# Mutating an antibody Fv against a Bartonella cobalamin biosynthesis protein

A glutamate stood out at this site, its charge sitting among the aromatic side chains of a helix flanked by loops and a short strand. The target was a cobalamin biosynthesis protein from an unclassified Bartonella, possibly one domain of it.

Target sequence: MMCDIIKKKYCLAVGASSKANNIDAVKELQQALDGLEIQFSFIATLDKFRHSVWLPYLESYFAVPIFLLPISSLQKHQPHIEKPSMKVFQETGYYGIAEALALAAFDGNAKLIVPKTVCCGFTYAIACENF

Starting Fv: VH: EVQLVESGGGLIQPGGSLRLSCAASGLTFSDFAMSWVRQAPGKGLEWVSVIAVNGNTNYADSVKGRFTISRDNSKNTLYLQMNSLRAEDTAVYYCARLGSFDSSWGQGTLVTVSS VL: DIQMTQSPSSLSASVGDRVTITCQASQDISSQLNWYQQKPGKAPKLLIYDASTLQTGVPSRFSGSGSGTDFTFTISSLQPEDIATYYCQQWGRYPRTFGQGTRLEIK

This is the structural model for those sequences.
């Protein structure tokens, strides 16, 4: 029982506004994530963020894989977000994206355990894979 | 300019132990995950281990349970404790910062495990 | 683990030739693939990151392309100083696996 829980995979999904593309913002995010005491198996984010300043720092902090997903892969993984949230998502690039990222990273075979949370110009969510 | 300098390699008998060190300069060492990568003579590169900024570690299956990666941020130094050494552990061991979009490597230190 | 398969294992070419090396991932890694050059007796050097982006200071004769599982590394006009072994390396998952390498020699 306890060993099975420890072996479950956790995804940290991250979206960012342009105002978060700096080292100070990502270090604030790191501190917030530390408080959760979750051992992430990998990080998921949008393909558009591949050259962001914050990405190497977040990767180095946890030393886990980074999955870069195209925005098109998020549409079928709208977990419980209303259509107006999807419209804002397309305009802002970070609202609602984190939950869809977390689920898309498991091809929908997951449950959200930390819902969309805004911190320091970032949006994040955490999903755990289903067995 | 980032510089990574490995030390502690040498000749050791099977079953023995060695501790490798890597002195880092030219970077804010505490901000980056650090890795060991090895290369057996005439062979390709094999990733060995990583230590994250938050202290989490990961190992290749071939060394898990025998090798321990650690760091001392106050000394800008990365370590690899290698126990229960085997002939197949013979390699040049590189200290590396393996970023997704850049990398820094040391010159390597040779570990030879032979009777 | 993601296995990376390079082709060919070795090749000889003349100065001025176009050289192509391929790398195949056992799973989709998007564009999360880097190319390294390792000259004899030296540490590896990153040439191309994120499948196609040249690292600062790398000559423009080097290029990369591909995404998903199939990737290509090209030297448009081989120079004598390009004698090396070339490795692909994925960073989409841990362990960060390397291809087995391609040894390039000049005729």

The structures and the effect of every mutation were computed, not measured. HC and LC mark the binder's heavy and light chains, each numbered sequentially, and residues without a chain label belong to the target.

## Round 1: HC D31Q

HC D31Q likely made a far poorer binder than the starting design. In CDR-H1, HC Asp31 had formed a salt bridge with Lys27 and rested against Tyr57. The variant could not be placed reliably, so the lost negative charge was only a plausible cause.

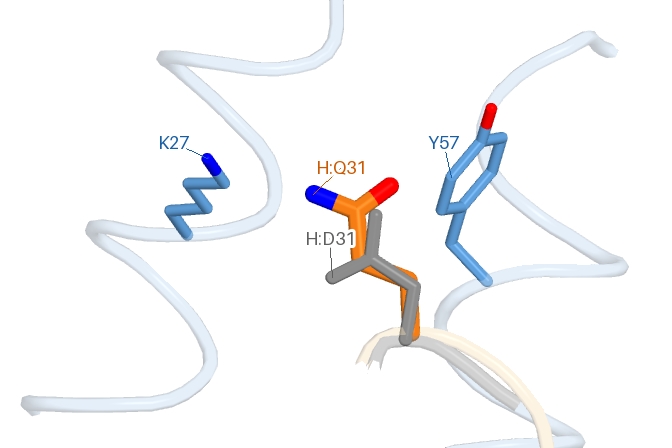
HC D31Q near Lys27 and Tyr57, with the old side chain gray, the new one orange and target residues blue. Throughout, dashed lines are the polar contacts of just the one model drawn; the description keeps to bonds found in a majority of the models.

## Round 2: HC A33Q

With HC A33Q, the Fv was expected to bind more avidly, and it became the working design. The CDR-H1 alanine had touched only Ser60. Glutamine kept that contact and hydrogen-bonded to both the backbone and side chain of Glu59, suggesting that its reach and amide suited this spot. Elsewhere, HC Val53 and HC Asn56 gained hydrogen bonds to the backbones of Tyr61 and Phe62, respectively, and HC Phe101 met Pro56.

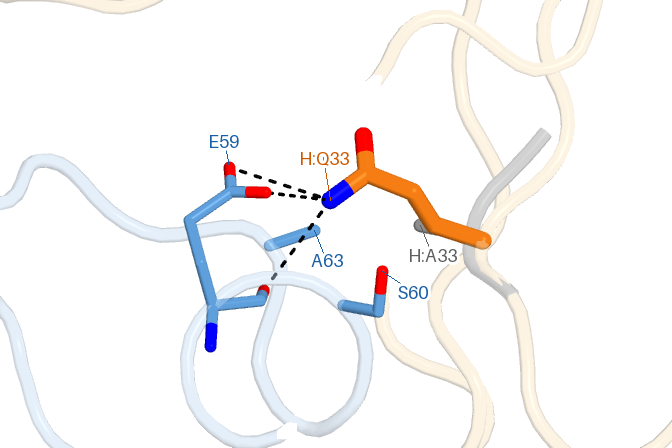
HC A33Q with Glu59, Ser60 and Ala63.

## Round 3: HC D31L/LC Y94H

Computationally, HC D31L/LC Y94H bound much less favorably than the working design. HC Leu31 lay against Ile23 and Tyr57 but could not pair with Lys27. In CDR-L3, LC Tyr94 had hydrogen-bonded to Glu59 and covered Ala63, Val64 and Pro65, whereas histidine kept only Pro65. Among other shifts, HC Gln33 lost its bond to the Glu59 backbone. Either mutation could have been responsible.

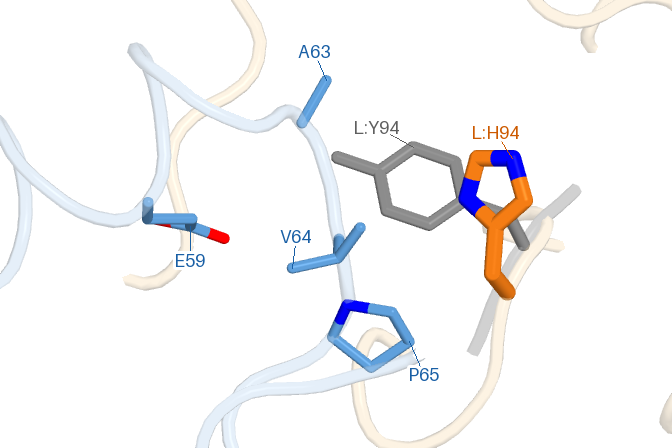
LC Y94H with Glu59, Ala63, Val64 and Pro65.

## Round 4: LC S30N

For LC S30N, predicted binding came out level with the working design. The CDR-L1 serine had only grazed Leu68, and asparagine reached its backbone with a hydrogen bond. That bond may simply have replaced one to water, and serine was retained.

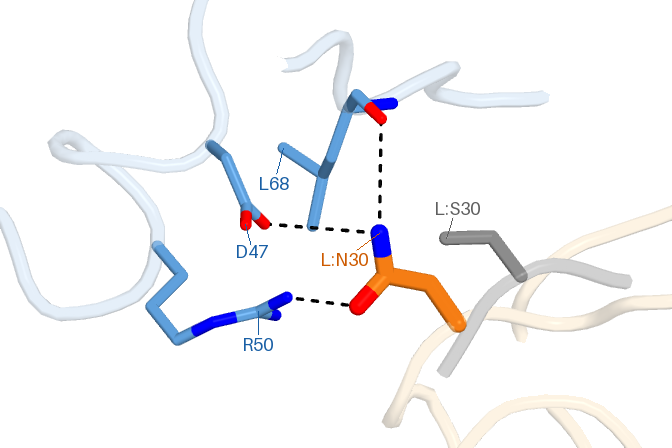
LC S30N with Asp47, Arg50 and Leu68.

## Round 5: HC Q33T

HC Q33T left the modelled hold on the target far looser, with no dependable structure of the complex. Threonine, being shorter and branched near the backbone, probably could not reproduce the glutamine's bonds to Glu59.

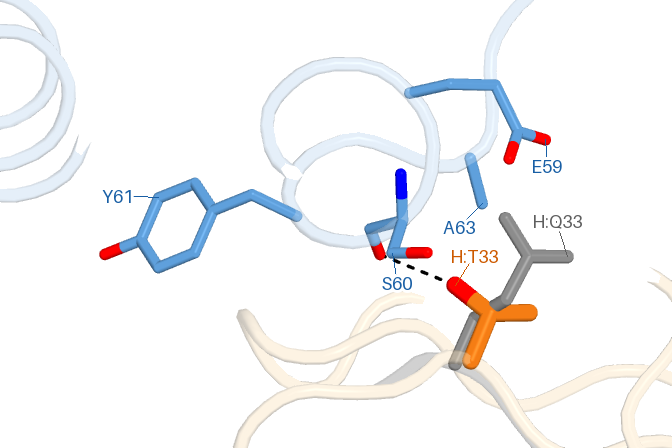
HC Q33T with Glu59, Ser60, Tyr61 and Ala63.

## Round 6: HC Q33T/LC R93V

HC Q33T/LC R93V likely gave a much weaker binder than the working design. LC Arg93 in CDR-L3 had leaned on Phe67, but where the new side chains sat was uncertain. The threonine had already been costly alone, so this showed only that valine did not rescue it.

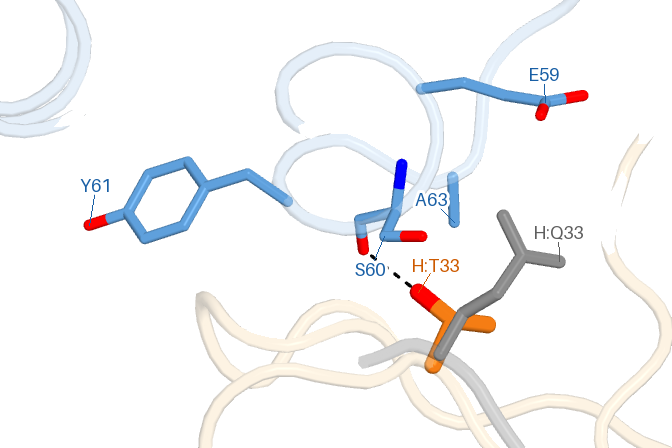
HC Q33T in the double mutant, with Glu59, Ser60, Tyr61 and Ala63.

## Round 7: HC S100K

The Fv with HC S100K was expected to bind less avidly than the working design. The CDR-H3 serine had just brushed Glu59. Lysine hydrogen-bonded to the Arg50 backbone and touched Pro56, while LC Asp50 picked up His51. These added contacts did not explain the decline, though a positive charge near Arg50 may have been unfavorable.

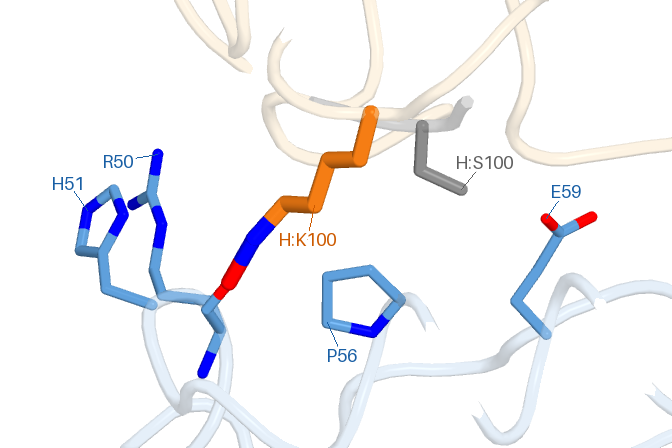
HC S100K with Arg50, His51, Pro56 and Glu59.

## Round 8: HC V53F/LC D50N

In the calculation, HC V53F/LC D50N compared very unfavorably with the working design. HC Val53 in CDR-H2 had nestled against Ser60 and Tyr61, bonding backbone to backbone, and LC Asp50 in CDR-L2 had formed a salt bridge with Arg50. No trustworthy arrangement emerged. Crowding by the ring and loss of the charge were both possible causes.

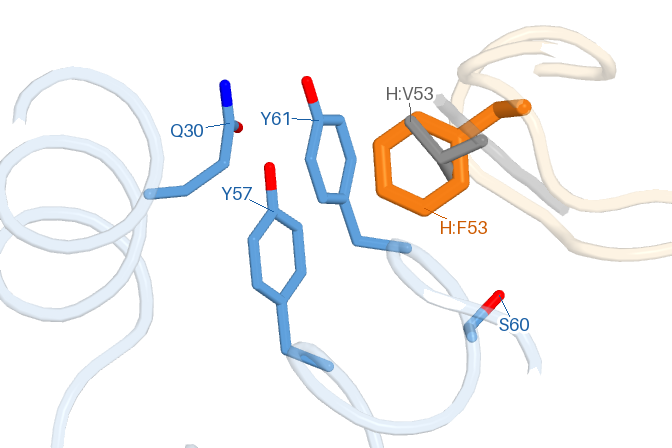
HC V53F with Gln30, Tyr57, Ser60 and Tyr61.

## Round 9: HC A52N/LC Y94H

For HC A52N/LC Y94H, the result was a large loss in predicted binding. HC Ala52 in CDR-H2 had sat against Phe62 and Ala63, a nonpolar spot that might resist a larger polar group. LC Tyr94, which spanned Ala63 to Pro65 and bonded to Glu59, was replaced too. The new contacts were unresolved, and the two effects could not be separated.

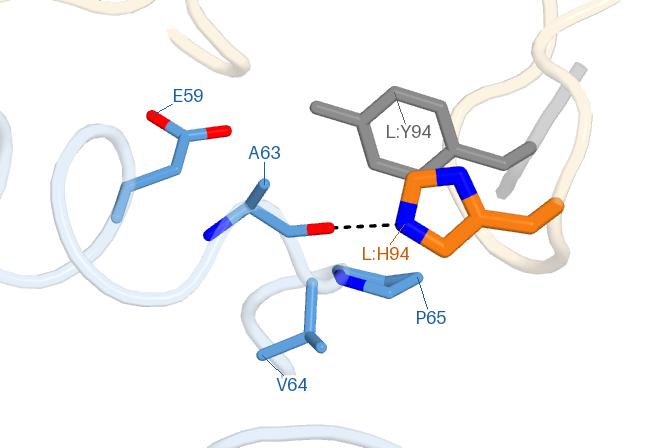
LC Y94H beside Glu59, Ala63, Val64 and Pro65.

## Round 10: HC N54Y

HC N54Y left the computed grip much looser than the working design's. HC Asn54 had fitted against Tyr61 and Phe62, with a main-chain hydrogen bond to Tyr61. The variant had no clear placement. Tyrosine may have been too bulky, or may have disturbed a CDR-H2 turn that suited asparagine.

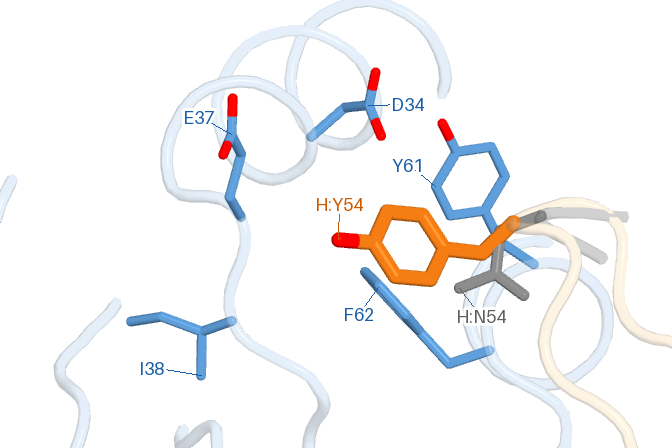
HC N54Y with Asp34, Glu37, Ile38, Tyr61 and Phe62.

## Round 11: HC Q33F/LC Q32Y

HC Q33F/LC Q32Y likely made a better binder, and both mutations entered the working design. HC Phe33 gave up the glutamine's bonds to Glu59, instead lying across Glu59, Ser60 and Ala63 and bonding to Ser60 through its backbone. In CDR-L1, LC Gln32 had bonded to the Ile66 backbone, whereas tyrosine bonded to the Leu68 backbone and rested on Phe67.

The HC Ser100 backbone also engaged Glu59 and HC Phe101 reached Leu68, while the secondary contacts gained in round 2 disappeared. Broader aromatic packing plausibly outweighed those losses, but neither mutation was tested alone.

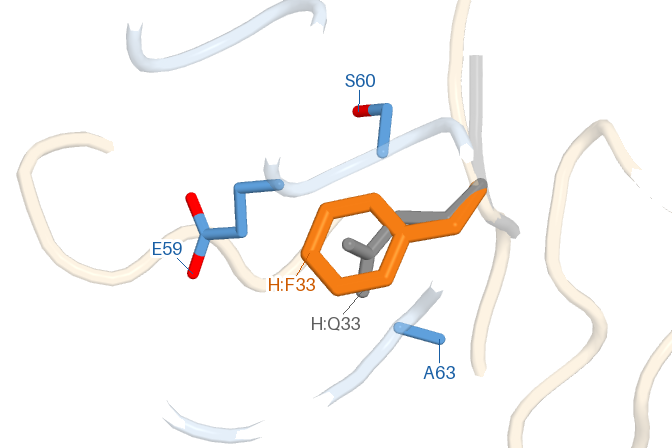
HC Q33F with Glu59, Ser60 and Ala63.

## Round 12: HC V53S/HC F101G

With HC V53S/HC F101G, the Fv was expected to bind far less avidly than the new working design. HC Val53 had contacted Ser60 and Tyr61, and HC Phe101 in CDR-H3 had bridged Leu55 and Leu68. Both mutations removed hydrophobic surface, a reasonable explanation, although the complex was too uncertain to confirm it.

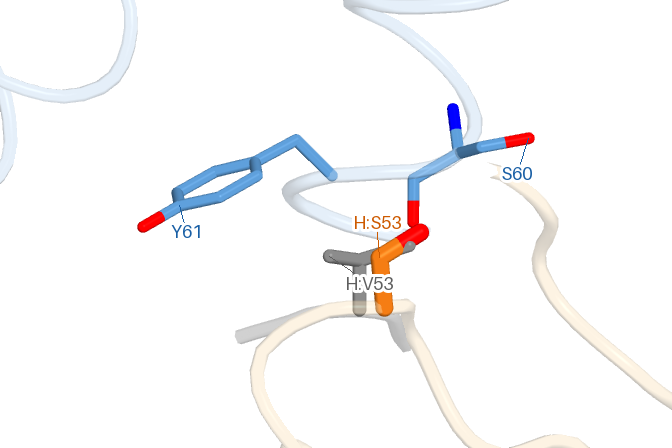
HC V53S laid onto the earlier design's pose, with Ser60 and Tyr61.

## Round 13: HC F33Y

Computationally, HC F33Y bound far less favorably than the working design. The ring still covered Glu59, Ser60 and Ala63, but the backbone bond to Ser60 vanished, as did the contact between HC Val50 and Ala63. These changes looked modest for so large a drop. Perhaps the added hydroxyl lacked room or a bonding partner.

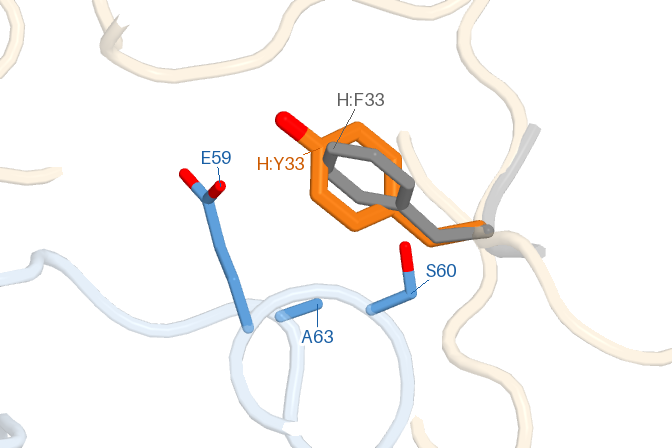
HC F33Y with Glu59, Ser60 and Ala63.

## Round 14: HC F32Y/LC Y32L

HC F32Y/LC Y32L produced a steep loss in predicted binding relative to the working design. HC Phe32 in CDR-H1, which had lain against Tyr57, gained a hydroxyl. LC Tyr32 lost both the ring that met Phe67 and the hydroxyl available to the Leu68 backbone. Without a credible complex or single mutants, the cause remained open.

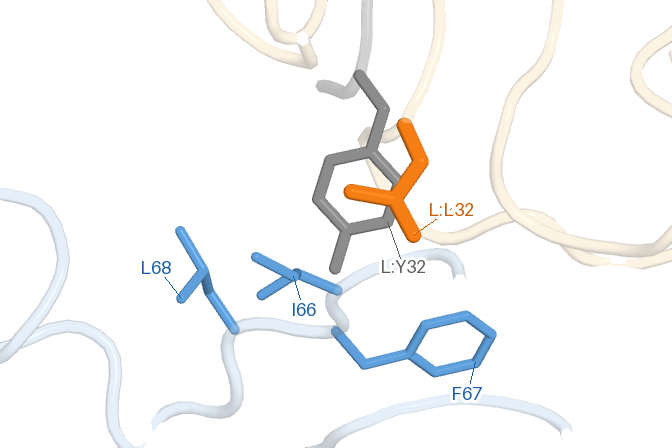
LC Y32L with Ile66, Phe67 and Leu68.

## The final design and what the target favored

The best design came from round 11. It differed from the start by HC A33F/LC Q32Y and was predicted to bind far better, with a confidently modelled interface.

Final Fv: VH: EVQLVESGGGLIQPGGSLRLSCAASGLTFSDFFMSWVRQAPGKGLEWVSVIAVNGNTNYADSVKGRFTISRDNSKNTLYLQMNSLRAEDTAVYYCARLGSFDSSWGQGTLVTVSS VL: DIQMTQSPSSLSASVGDRVTITCQASQDISSYLNWYQQKPGKAPKLLIYDASTLQTGVPSRFSGSGSGTDFTFTISSLQPEDIATYYCQQWGRYPRTFGQGTRLEIK

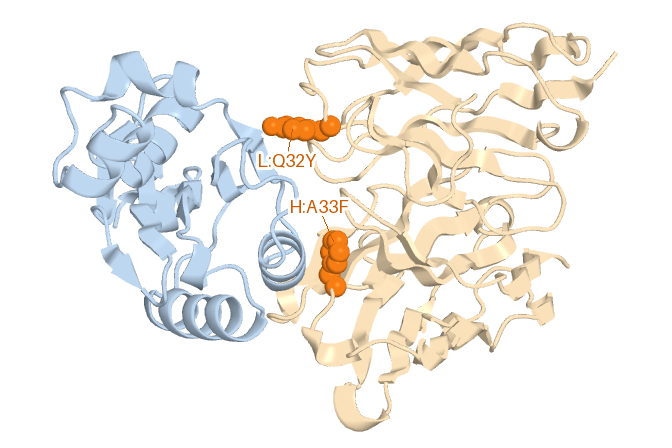
The final complex, with the target pale blue, the binder pale orange and side chains that differ from the start as orange spheres.

The predictions favored phenylalanine at HC 33 over Glu59, Ser60 and Ala63, together with tyrosine at LC 32 along the strand at Phe67 and Leu68. Glutamine also improved on alanine at HC 33, but threonine and tyrosine fared badly, so neither polarity nor aromaticity alone was enough.

The favored designs kept complementary charges, with HC Asp31 facing Lys27, LC Asp50 facing Arg50 and LC Arg96 facing Glu59. They also kept the rings of HC Phe32, HC Phe101 and LC Tyr94, and the compact HC Ala52, HC Val53 and HC Asn54 where CDR-H2 met the target's backbone.

The predictions argued against neutralizing HC Asp31, placing lysine at HC 100, enlarging the CDR-H2 residues or trimming the aromatic contacts, though much of the evidence for the last two came from paired mutations.